A valine on a β-strand stood out in this binding site, with several side chains of the starting nanobody gathered around it. It belonged to the target, a HicB-like antitoxin domain-containing protein from Pseudomonadota. The site also took in the loop leading into that strand and a helix bearing both hydrophobic and acidic residues.

Target sequence: MANYIALIHKDADSDYGVSFPDFPGCVSAGPTLDEARAGAEEALALHMEGMLEDGEPIPEPTLLEDVMAVADNRDGVAVLVKAPALDQRSIRVNVTFPEDVLKQIDQFAQQSGYTRSGFLAVAAKHEIEREEKRKARG

Starting nanobody (VHH) sequence: EVQLVESGGGVVQPGGSLRLSCVASRITYNLSTVAWYRQTPGNQRDWLATIARNGYTQYADSVKGRFTVSRDNAKNTVYLQMNSLRPEDTALYYCRDYYHHYWGQGTLVTVSS

The two are predicted to dock like this:
């Protein structure tokens, strides 16, 4: 589990804006500081989930000194935001399926708006829960 | 699931302008934070710009000053205004909402004489 620096920005007439130097394009905003900070935790988690699903490596946190060496960053207030625990993040794995089964998986996932991995994760979780309930009764 | 639909791409001469649009596939889904990306064949997607629900924006250095992201919440649409286009801006352009991580088909922008 790692903490990343977020930069909080506010003009007199604006909501709070939050950005992450280690994650270009990861932003949050809110009408209060508490809401913007809470939204930043959610934004970081969602951004990291998207990166992992795309197979992008998660960058190591940049040190405060290096973040603040960039002039544009000095207009913000630095805070630490905790990244989600590793067990809550997507992990890339290699698996093997019979070809006909994989085609069925992909066809159904596409029809339902899932990625292959998204559908598989939901289906597996559902089946595990079903089997645990069956064993508890029997 | 909700997917985002990109439109507005086309062929334009260098120095020209285009405005891309990003909408949700379901009329009842309100866009949240939306980011724009572009991709050329054989390369990873490059992040370009992000706009939060309240209008807070961030831009990649490569497009700052030339591209403007905006949103019209009444129309539930996010836009990417691209000015001073160069041949290197030729790419397939995507938008992505933070709560739904699926990539759409994208909209092709070609900048050539």
């Amino acid at each position: 589990m790692a903490n990343y620096i977020a930069l909080i920005h506010k003009d007199a007439d604006s909501d709070y804006g939050v950005s992450f130097p280690d994650f270009p394009g990861c932003v949050s905003a809110g009408p209060t500081l508490d809401e913007a900070r809470a939204g930043a935790e959610e934004a970081l988690a969602l951004h990291m989930e998207g990166m992992l699903e795309d197979g992008e490596p998660i960058p190591e946190p940049t040190l405060l000194e290096d973040v603040m060496a960039v002039a544009d960053n000095r207009d913000g207030v630095a805070v630490l935001v905790k990244a989600p625990a590793l067990d809550q993040r997507s992990i890339r794995v290699n698996v093997t399926f019979p070809e006909d089964v994989l085609k069925q998986i992909d066809q159904f996932a596409q029809q339902s708006g899932y990625t292959r991995s998204g559908f598989l994760a939901v289906a597996a979780k559902h089946e595990i829960e079903r089997e645990e309930k069956r064993k508890a009764r029997g | 699931e909700v997917q985002l639909v990109e439109s507005g791409g086309g062929v334009v001469q260098p120095g020209g302008s285009l405005r891309l649009s990003c909408v949700a596939s379901r009329i009842t889904y309100n866009l949240s934070t939306v980011a724009w990306y572009r991709q050329t064949p054989g390369n990873q997607r490059d992040w370009l710009a992000t706009i939060a629900r309240n209008g807070y924006t961030q831009y990649a250095d490569s497009v700052k000053g030339r591209f403007t992201v905006s949103r019209d919440n009444a129309k539930n649409t996010v836009y990417l205004q691209m000015n001073s286009l160069r041949p290197e801006d030729t790419a397939l352009y995507y938008c992505r909402d933070y709560y739904h991580h699926y990539w759409g088909q994208g909209t092709l922008v070609t900048v050539s004489s």

Nothing was measured at the bench; every structure and every effect on binding came from computation. Residues were numbered sequentially along each chain, not by an antibody scheme.

In the starting model, that valine, Val27, lay against the binder's CDR2 residues Thr50, Tyr56 and Gln58. Framework Trp47 covered Pro24 and Gly25 in the target's loop, while CDR3 reached along the helix. This design served as the first lead, and each mutant was built from and compared with the current lead.

The first mutant changed the binder's tyrosine 98 to arginine, in CDR3, and recognition of the target was predicted to improve. Tyrosine had hydrogen-bonded to the target's His47 and the backbone of Gly25 and Cys26, while resting on Cys26 and Ala43. Arginine bonded instead to the Val27 backbone and lay against Ala43 and Leu46, although the binder's Thr50 lost its packing on Val27. Arginine probably suited this spot because its long stem can cover hydrophobic residues while its tip donates hydrogen bonds to backbone oxygens. The substitution was kept.

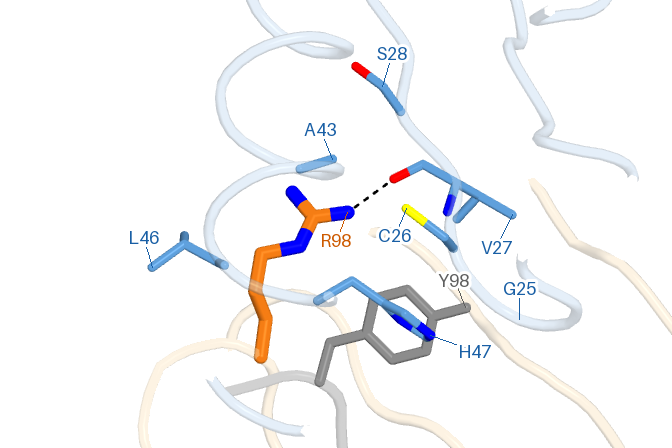
Tyrosine 98 to arginine, with the old side chain gray, the new one orange and target residues blue, including Val27, Ala43, Leu46 and His47. These views use one predicted model apiece and draw its polar contacts as dashes; the description keeps to bonds found in a majority of the models.

Changing glutamine 58 to phenylalanine, in CDR2, sharply lowered predicted binding. Glutamine had touched the target's Val27 and hydrogen-bonded to the Gly25 backbone. The mutant could not be placed reliably on the target, so its contacts were unknown, but a phenyl ring could not have supplied that bond. Gln58 stayed.

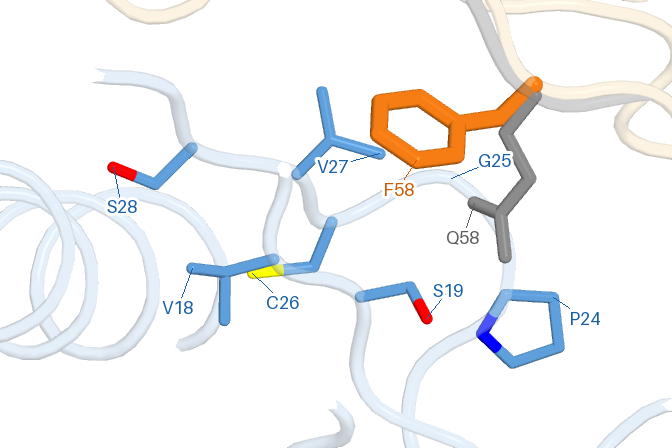
Glutamine 58 to phenylalanine, overlaid on the earlier pose near target Gly25 and Val27.

With threonine 33 changed to tyrosine, in CDR1, the modelled complex was far less stable. Threonine had only grazed the target's Val27, and no trustworthy arrangement emerged for tyrosine. With so little contact to lose, the added bulk was a plausible cause. The lead was unchanged.

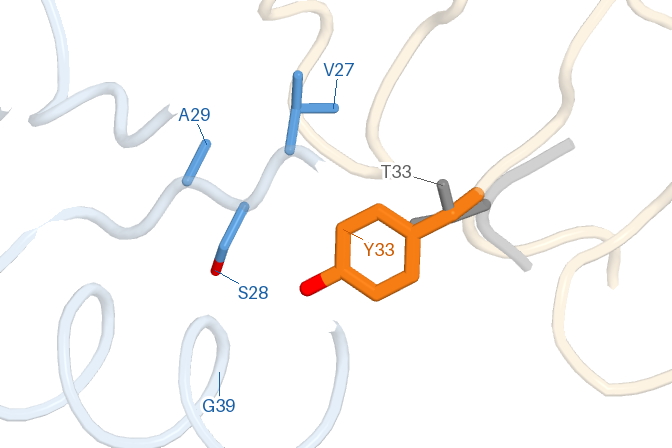
Threonine 33 to tyrosine, with target Val27, Ser28, Ala29 and Gly39.

Judged against the current lead, a mutant combining threonine 33 to tyrosine with histidine 101 to asparagine had a much looser predicted hold. In CDR3, His101 had leaned on the target's Glu49, Gly50 and Glu53 and hydrogen-bonded to Glu53. The mutant's placement was uncertain, and it was dropped. Since Tyr33 alone had done similar harm, the result said little about asparagine.

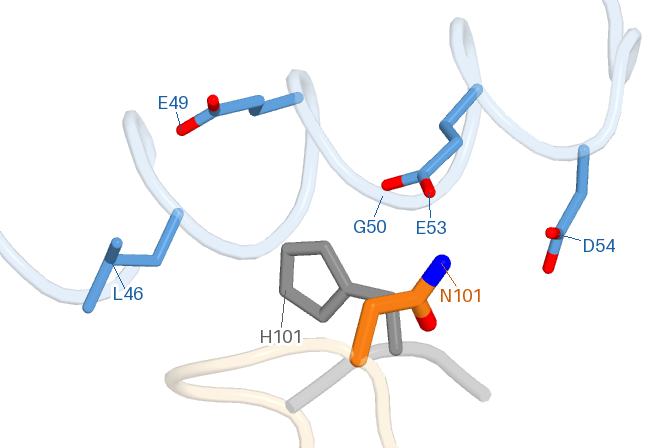
Histidine 101 to asparagine, with target Glu49, Gly50, Glu53 and Asp54.

When tyrosine 56 was changed to asparagine, in CDR2, predicted recognition deteriorated badly. The ring had rested on the target's Gly17 and Val27, whereas the mutant found no dependable binding position. Glycine leaves a flat stretch of backbone that an aromatic ring can cover, and asparagine was probably too small for that role. Tyr56 was retained.

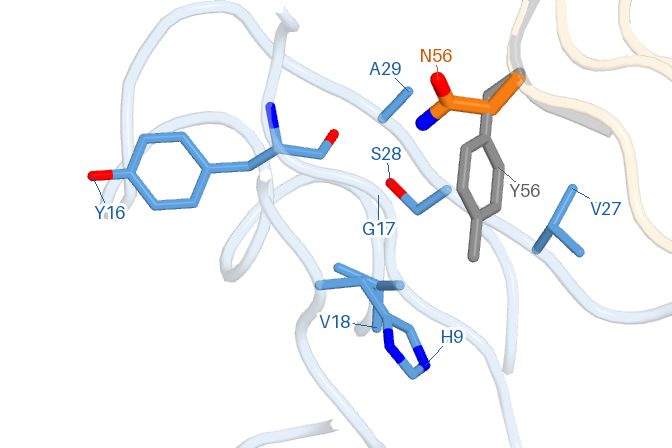
Tyrosine 56 to asparagine, overlaid on the earlier pose near target Gly17, Val27 and Ala29.

Pairing alanine 52 to leucine, in CDR2, with histidine 101 to asparagine greatly raised predicted binding. Alanine had merely brushed the target's Val27, while leucine lay along Val27, Ser28 and Ala29. Asn101 gave up histidine's packing on the target's Glu49 and Glu53, but kept the Gly50 contact and the bond to Glu53, and added hydrogen bonds to Asp54 and the Gly50 backbone.

The binder also shifted. Its Thr50 now leaned on the target's Val27 instead of Gly25, and its Asn54 and Gln58 lost their hydrogen bonds to the target's Asp15 and Gly25, respectively. Fuller coverage of the strand and a compact amide against the acidic helix apparently outweighed these losses, though neither substitution could be credited separately. Both joined Arg98 in the current lead.

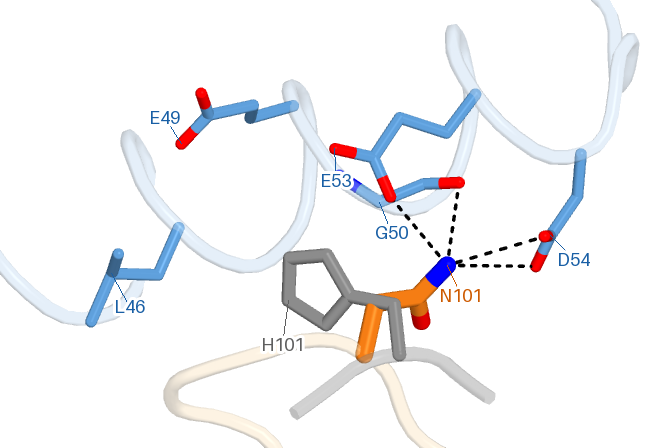
Histidine 101 to asparagine, with target Leu46, Glu49, Gly50, Glu53 and Asp54.

On this new background, threonine 33 to tyrosine gave a complex expected to be much less stable. Neither side chain made a lasting contact with the target, but the binder's Arg98 lost its packing on the target's Leu46. The harm therefore seemed indirect, and the contacts did not fully explain it. Thr33 remained.

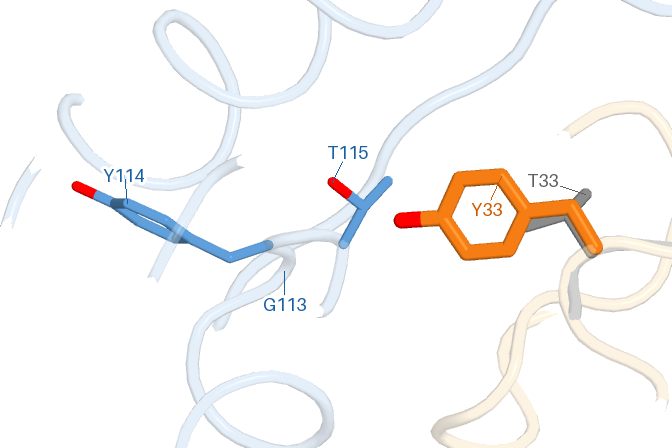
Threonine 33 to tyrosine, with the old binder overlaid on the new pose, and target Gly113, Tyr114 and Thr115.

Compared with the current lead, reverting arginine 98 to tyrosine left a far looser computed grip. In the lead, arginine bonded to the backbone of the target's Gly25 and Val27 and covered Ala43 and Leu46. Tyrosine kept only the Gly25 bond, and otherwise bonded to and rested against His47. The binder's Asn101 also lost its hold on the target's Gly50 and Asp54, suggesting that position 98 helped to seat the rest of CDR3. The reversion was discarded.

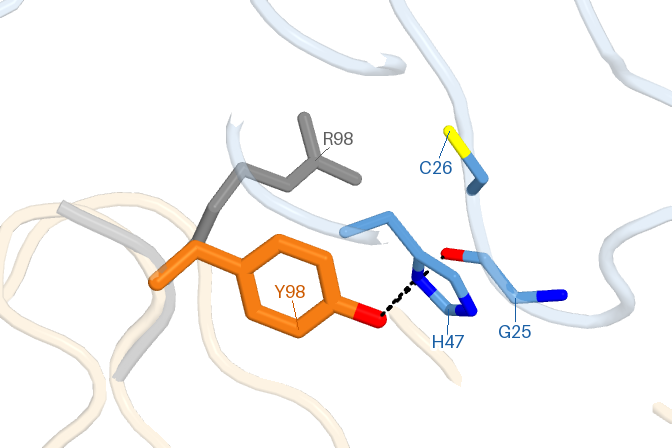
Arginine 98 to tyrosine, with the old binder overlaid on the new pose, and target Gly25, Cys26 and His47.

Once arginine 98 was changed to serine, recognition was predicted to deteriorate severely. The model offered no credible docking for this mutant. Serine can form hydrogen bonds, but it was presumably too short to span from the target's Gly25 and Val27 to Ala43 and Leu46. Arginine stayed.

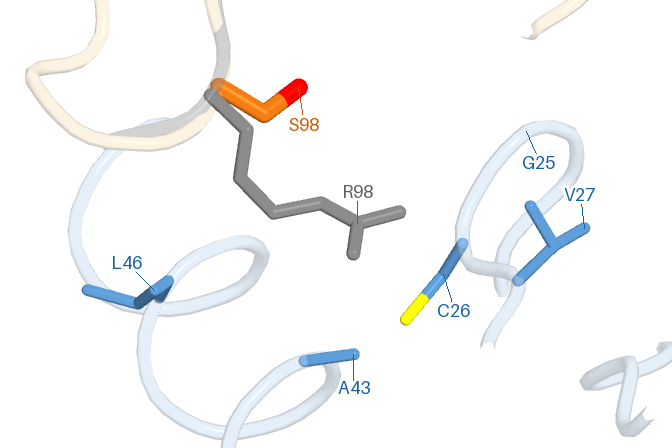
Arginine 98 to serine, overlaid on the earlier pose near target Gly25, Val27, Ala43 and Leu46.

Together, tyrosine 56 to serine and asparagine 101 to threonine lowered predicted binding steeply. Tyr56 had covered the target's Gly17 and Ala29, and Asn101 had bonded to Gly50, Glu53 and Asp54. The new contacts could not be established. Losing the ring, the amide or both might have been responsible, and neither substitution was kept.

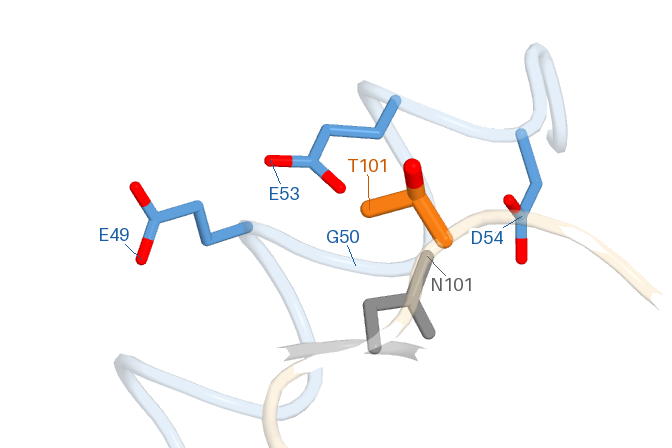
Asparagine 101 to threonine, overlaid on the earlier pose near target Gly50, Glu53 and Asp54.

With arginine 98 changed to lysine, the computed complex was far less stable. Its geometry was unresolved, and the mutant was set aside. Lysine preserved the positive charge and most of the length, so those alone seemed insufficient. Arginine's flat guanidinium group, with several hydrogen-bond donors, probably matched the target backbone at Gly25 and Val27 better than a single amino group could.

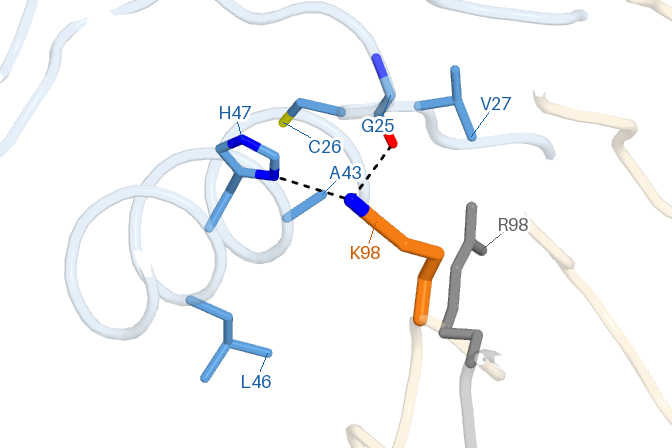
Arginine 98 to lysine, with target Gly25, Val27, Ala43, Leu46 and His47.

Relative to the current lead, the arginine 98 to leucine mutant had a much weaker predicted hold. It could not be positioned with confidence. Leucine might have suited the target's Ala43 and Leu46, but its side chain could make none of arginine's bonds to the backbone. The lead kept Arg98.

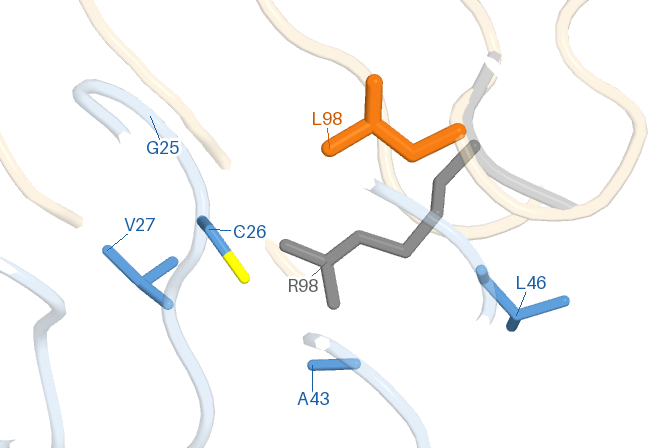
Arginine 98 to leucine, overlaid on the earlier pose near target Val27, Ala43 and Leu46.

When tyrosine 56 to asparagine was tried on the current lead, modelled recognition deteriorated sharply. The ring had been lying on the target's Gly17 and Ala29, and without it no reliable complex emerged. The binder's Leu52, although it covered the strand nearby, evidently did not make the ring dispensable. Tyr56 stayed.

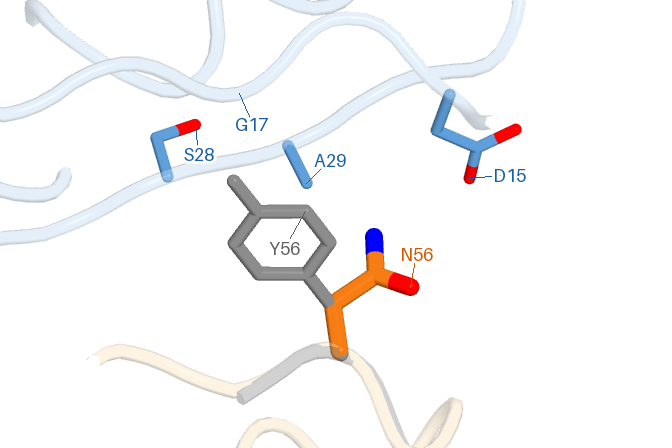
Tyrosine 56 to asparagine, overlaid on the earlier pose near target Asp15, Gly17 and Ala29.

Combining threonine 33 to tyrosine with arginine 98 to tyrosine greatly lowered computed binding. The binder moved, and position 33, previously without a stable contact, met the target's Leu46. Tyr98 bonded to the Gly25 backbone and touched Gly25 and His47, but lacked arginine's contacts with Val27, Ala43 and Leu46. Each substitution had been unfavorable alone, and the new contact did not rescue the pair, so both were dropped.

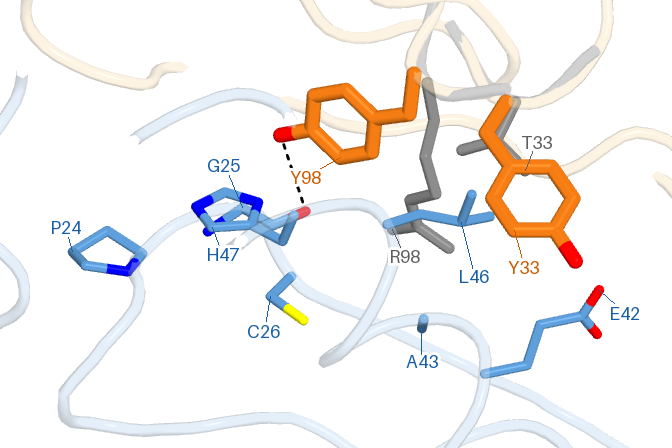
Arginine 98 to tyrosine and threonine 33 to tyrosine, with target Gly25, Ala43, Leu46 and His47.

After tyrosine 99 was changed to serine, in CDR3, the complex was predicted to be more stable. Tyr99 had engaged the target's Glu42 and Leu46 in the starting design, but in the current lead it only skimmed Leu46, as did serine. The contacts therefore did not explain the gain, although shedding a large, little-used ring may have let the loop settle. Ser99 was carried forward.

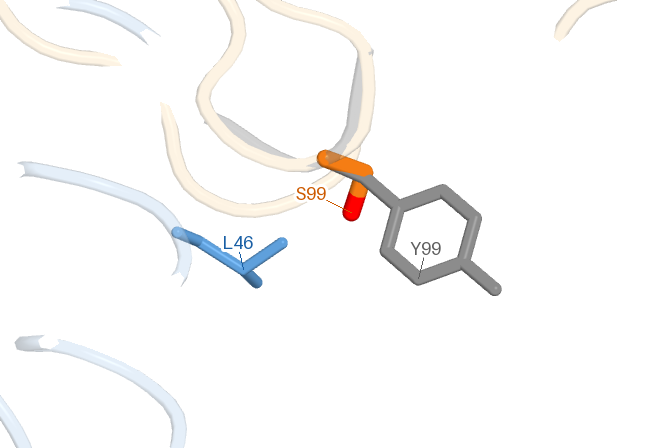
Tyrosine 99 to serine, with the old binder overlaid on the new pose, and target Leu46.

Set against the current lead, a mutant with arginine 98 to aspartate and asparagine 101 to histidine had a far looser predicted hold. The binder shifted, and Asp98 made no consistent contact where arginine had engaged the target's Val27, Ala43 and Leu46. His101 rested on the target's Gly50 and Glu53 without asparagine's hydrogen bonds. A short, negative side chain seemed a poor partner for backbone oxygens near an acidic helix, but the two effects could not be separated. Neither substitution was adopted.

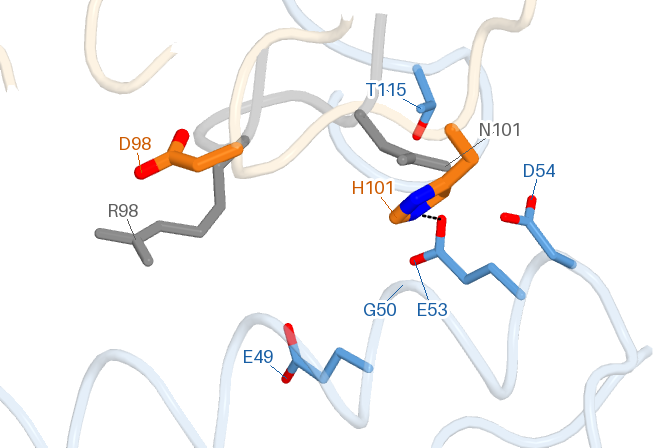
Asparagine 101 to histidine and arginine 98 to aspartate, with the old binder overlaid on the new pose, and target Gly50, Glu53, Asp54 and Thr115.

The best design overall carried alanine 52 to leucine, tyrosine 98 to arginine, tyrosine 99 to serine and histidine 101 to asparagine. It was predicted to bind far better than the starting nanobody, and its interface was modelled with confidence.

Final sequence: EVQLVESGGGVVQPGGSLRLSCVASRITYNLSTVAWYRQTPGNQRDWLATILRNGYTQYADSVKGRFTVSRDNAKNTVYLQMNSLRPEDTALYYCRDRSHNYWGQGTLVTVSS

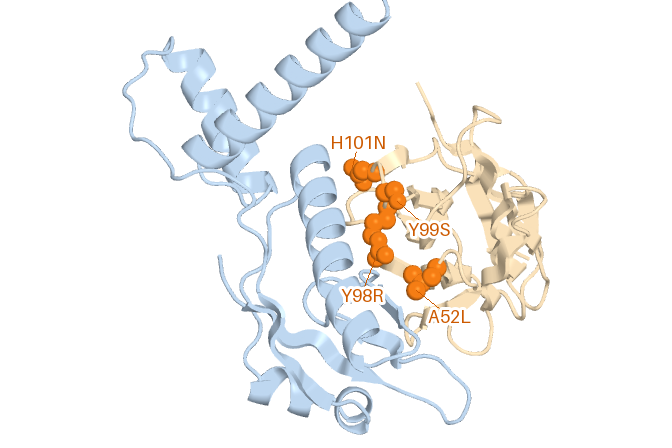
The whole final complex, with the target pale blue, the binder pale orange and the side chains that differ from the start as orange spheres.

For this target, the predictions favored a binder that bridged the Val27 strand and the neighboring helix. Arginine at binder position 98 did so by bonding to the Val27 backbone while lying on Ala43 and Leu46. Along the target's strands, the favored design offered broad hydrophobic cover, with Leu52 over Val27 to Ala29 and an aromatic ring at 56 over Gly17, Val27 and Ala29. At the acidic end of the helix it placed a small amide, Asn101, bonded to the target's Gly50, Glu53 and Asp54, though the benefit of Leu52 and Asn101 was seen only jointly. The binder's Trp47 and Thr50 held the target loop around Gly25, and its Trp103 bonded to Asp54, but these positions were never varied. Nor was its Asp61, which sat close to the like-charged Asp72 of the target.

The predictions also favored small side chains at the margins of the interface, threonine at 33 and serine at 99. They argued against tyrosine at those positions, phenylalanine in place of Gln58, a small polar residue in place of Tyr56, and every replacement tried for Arg98, even lysine.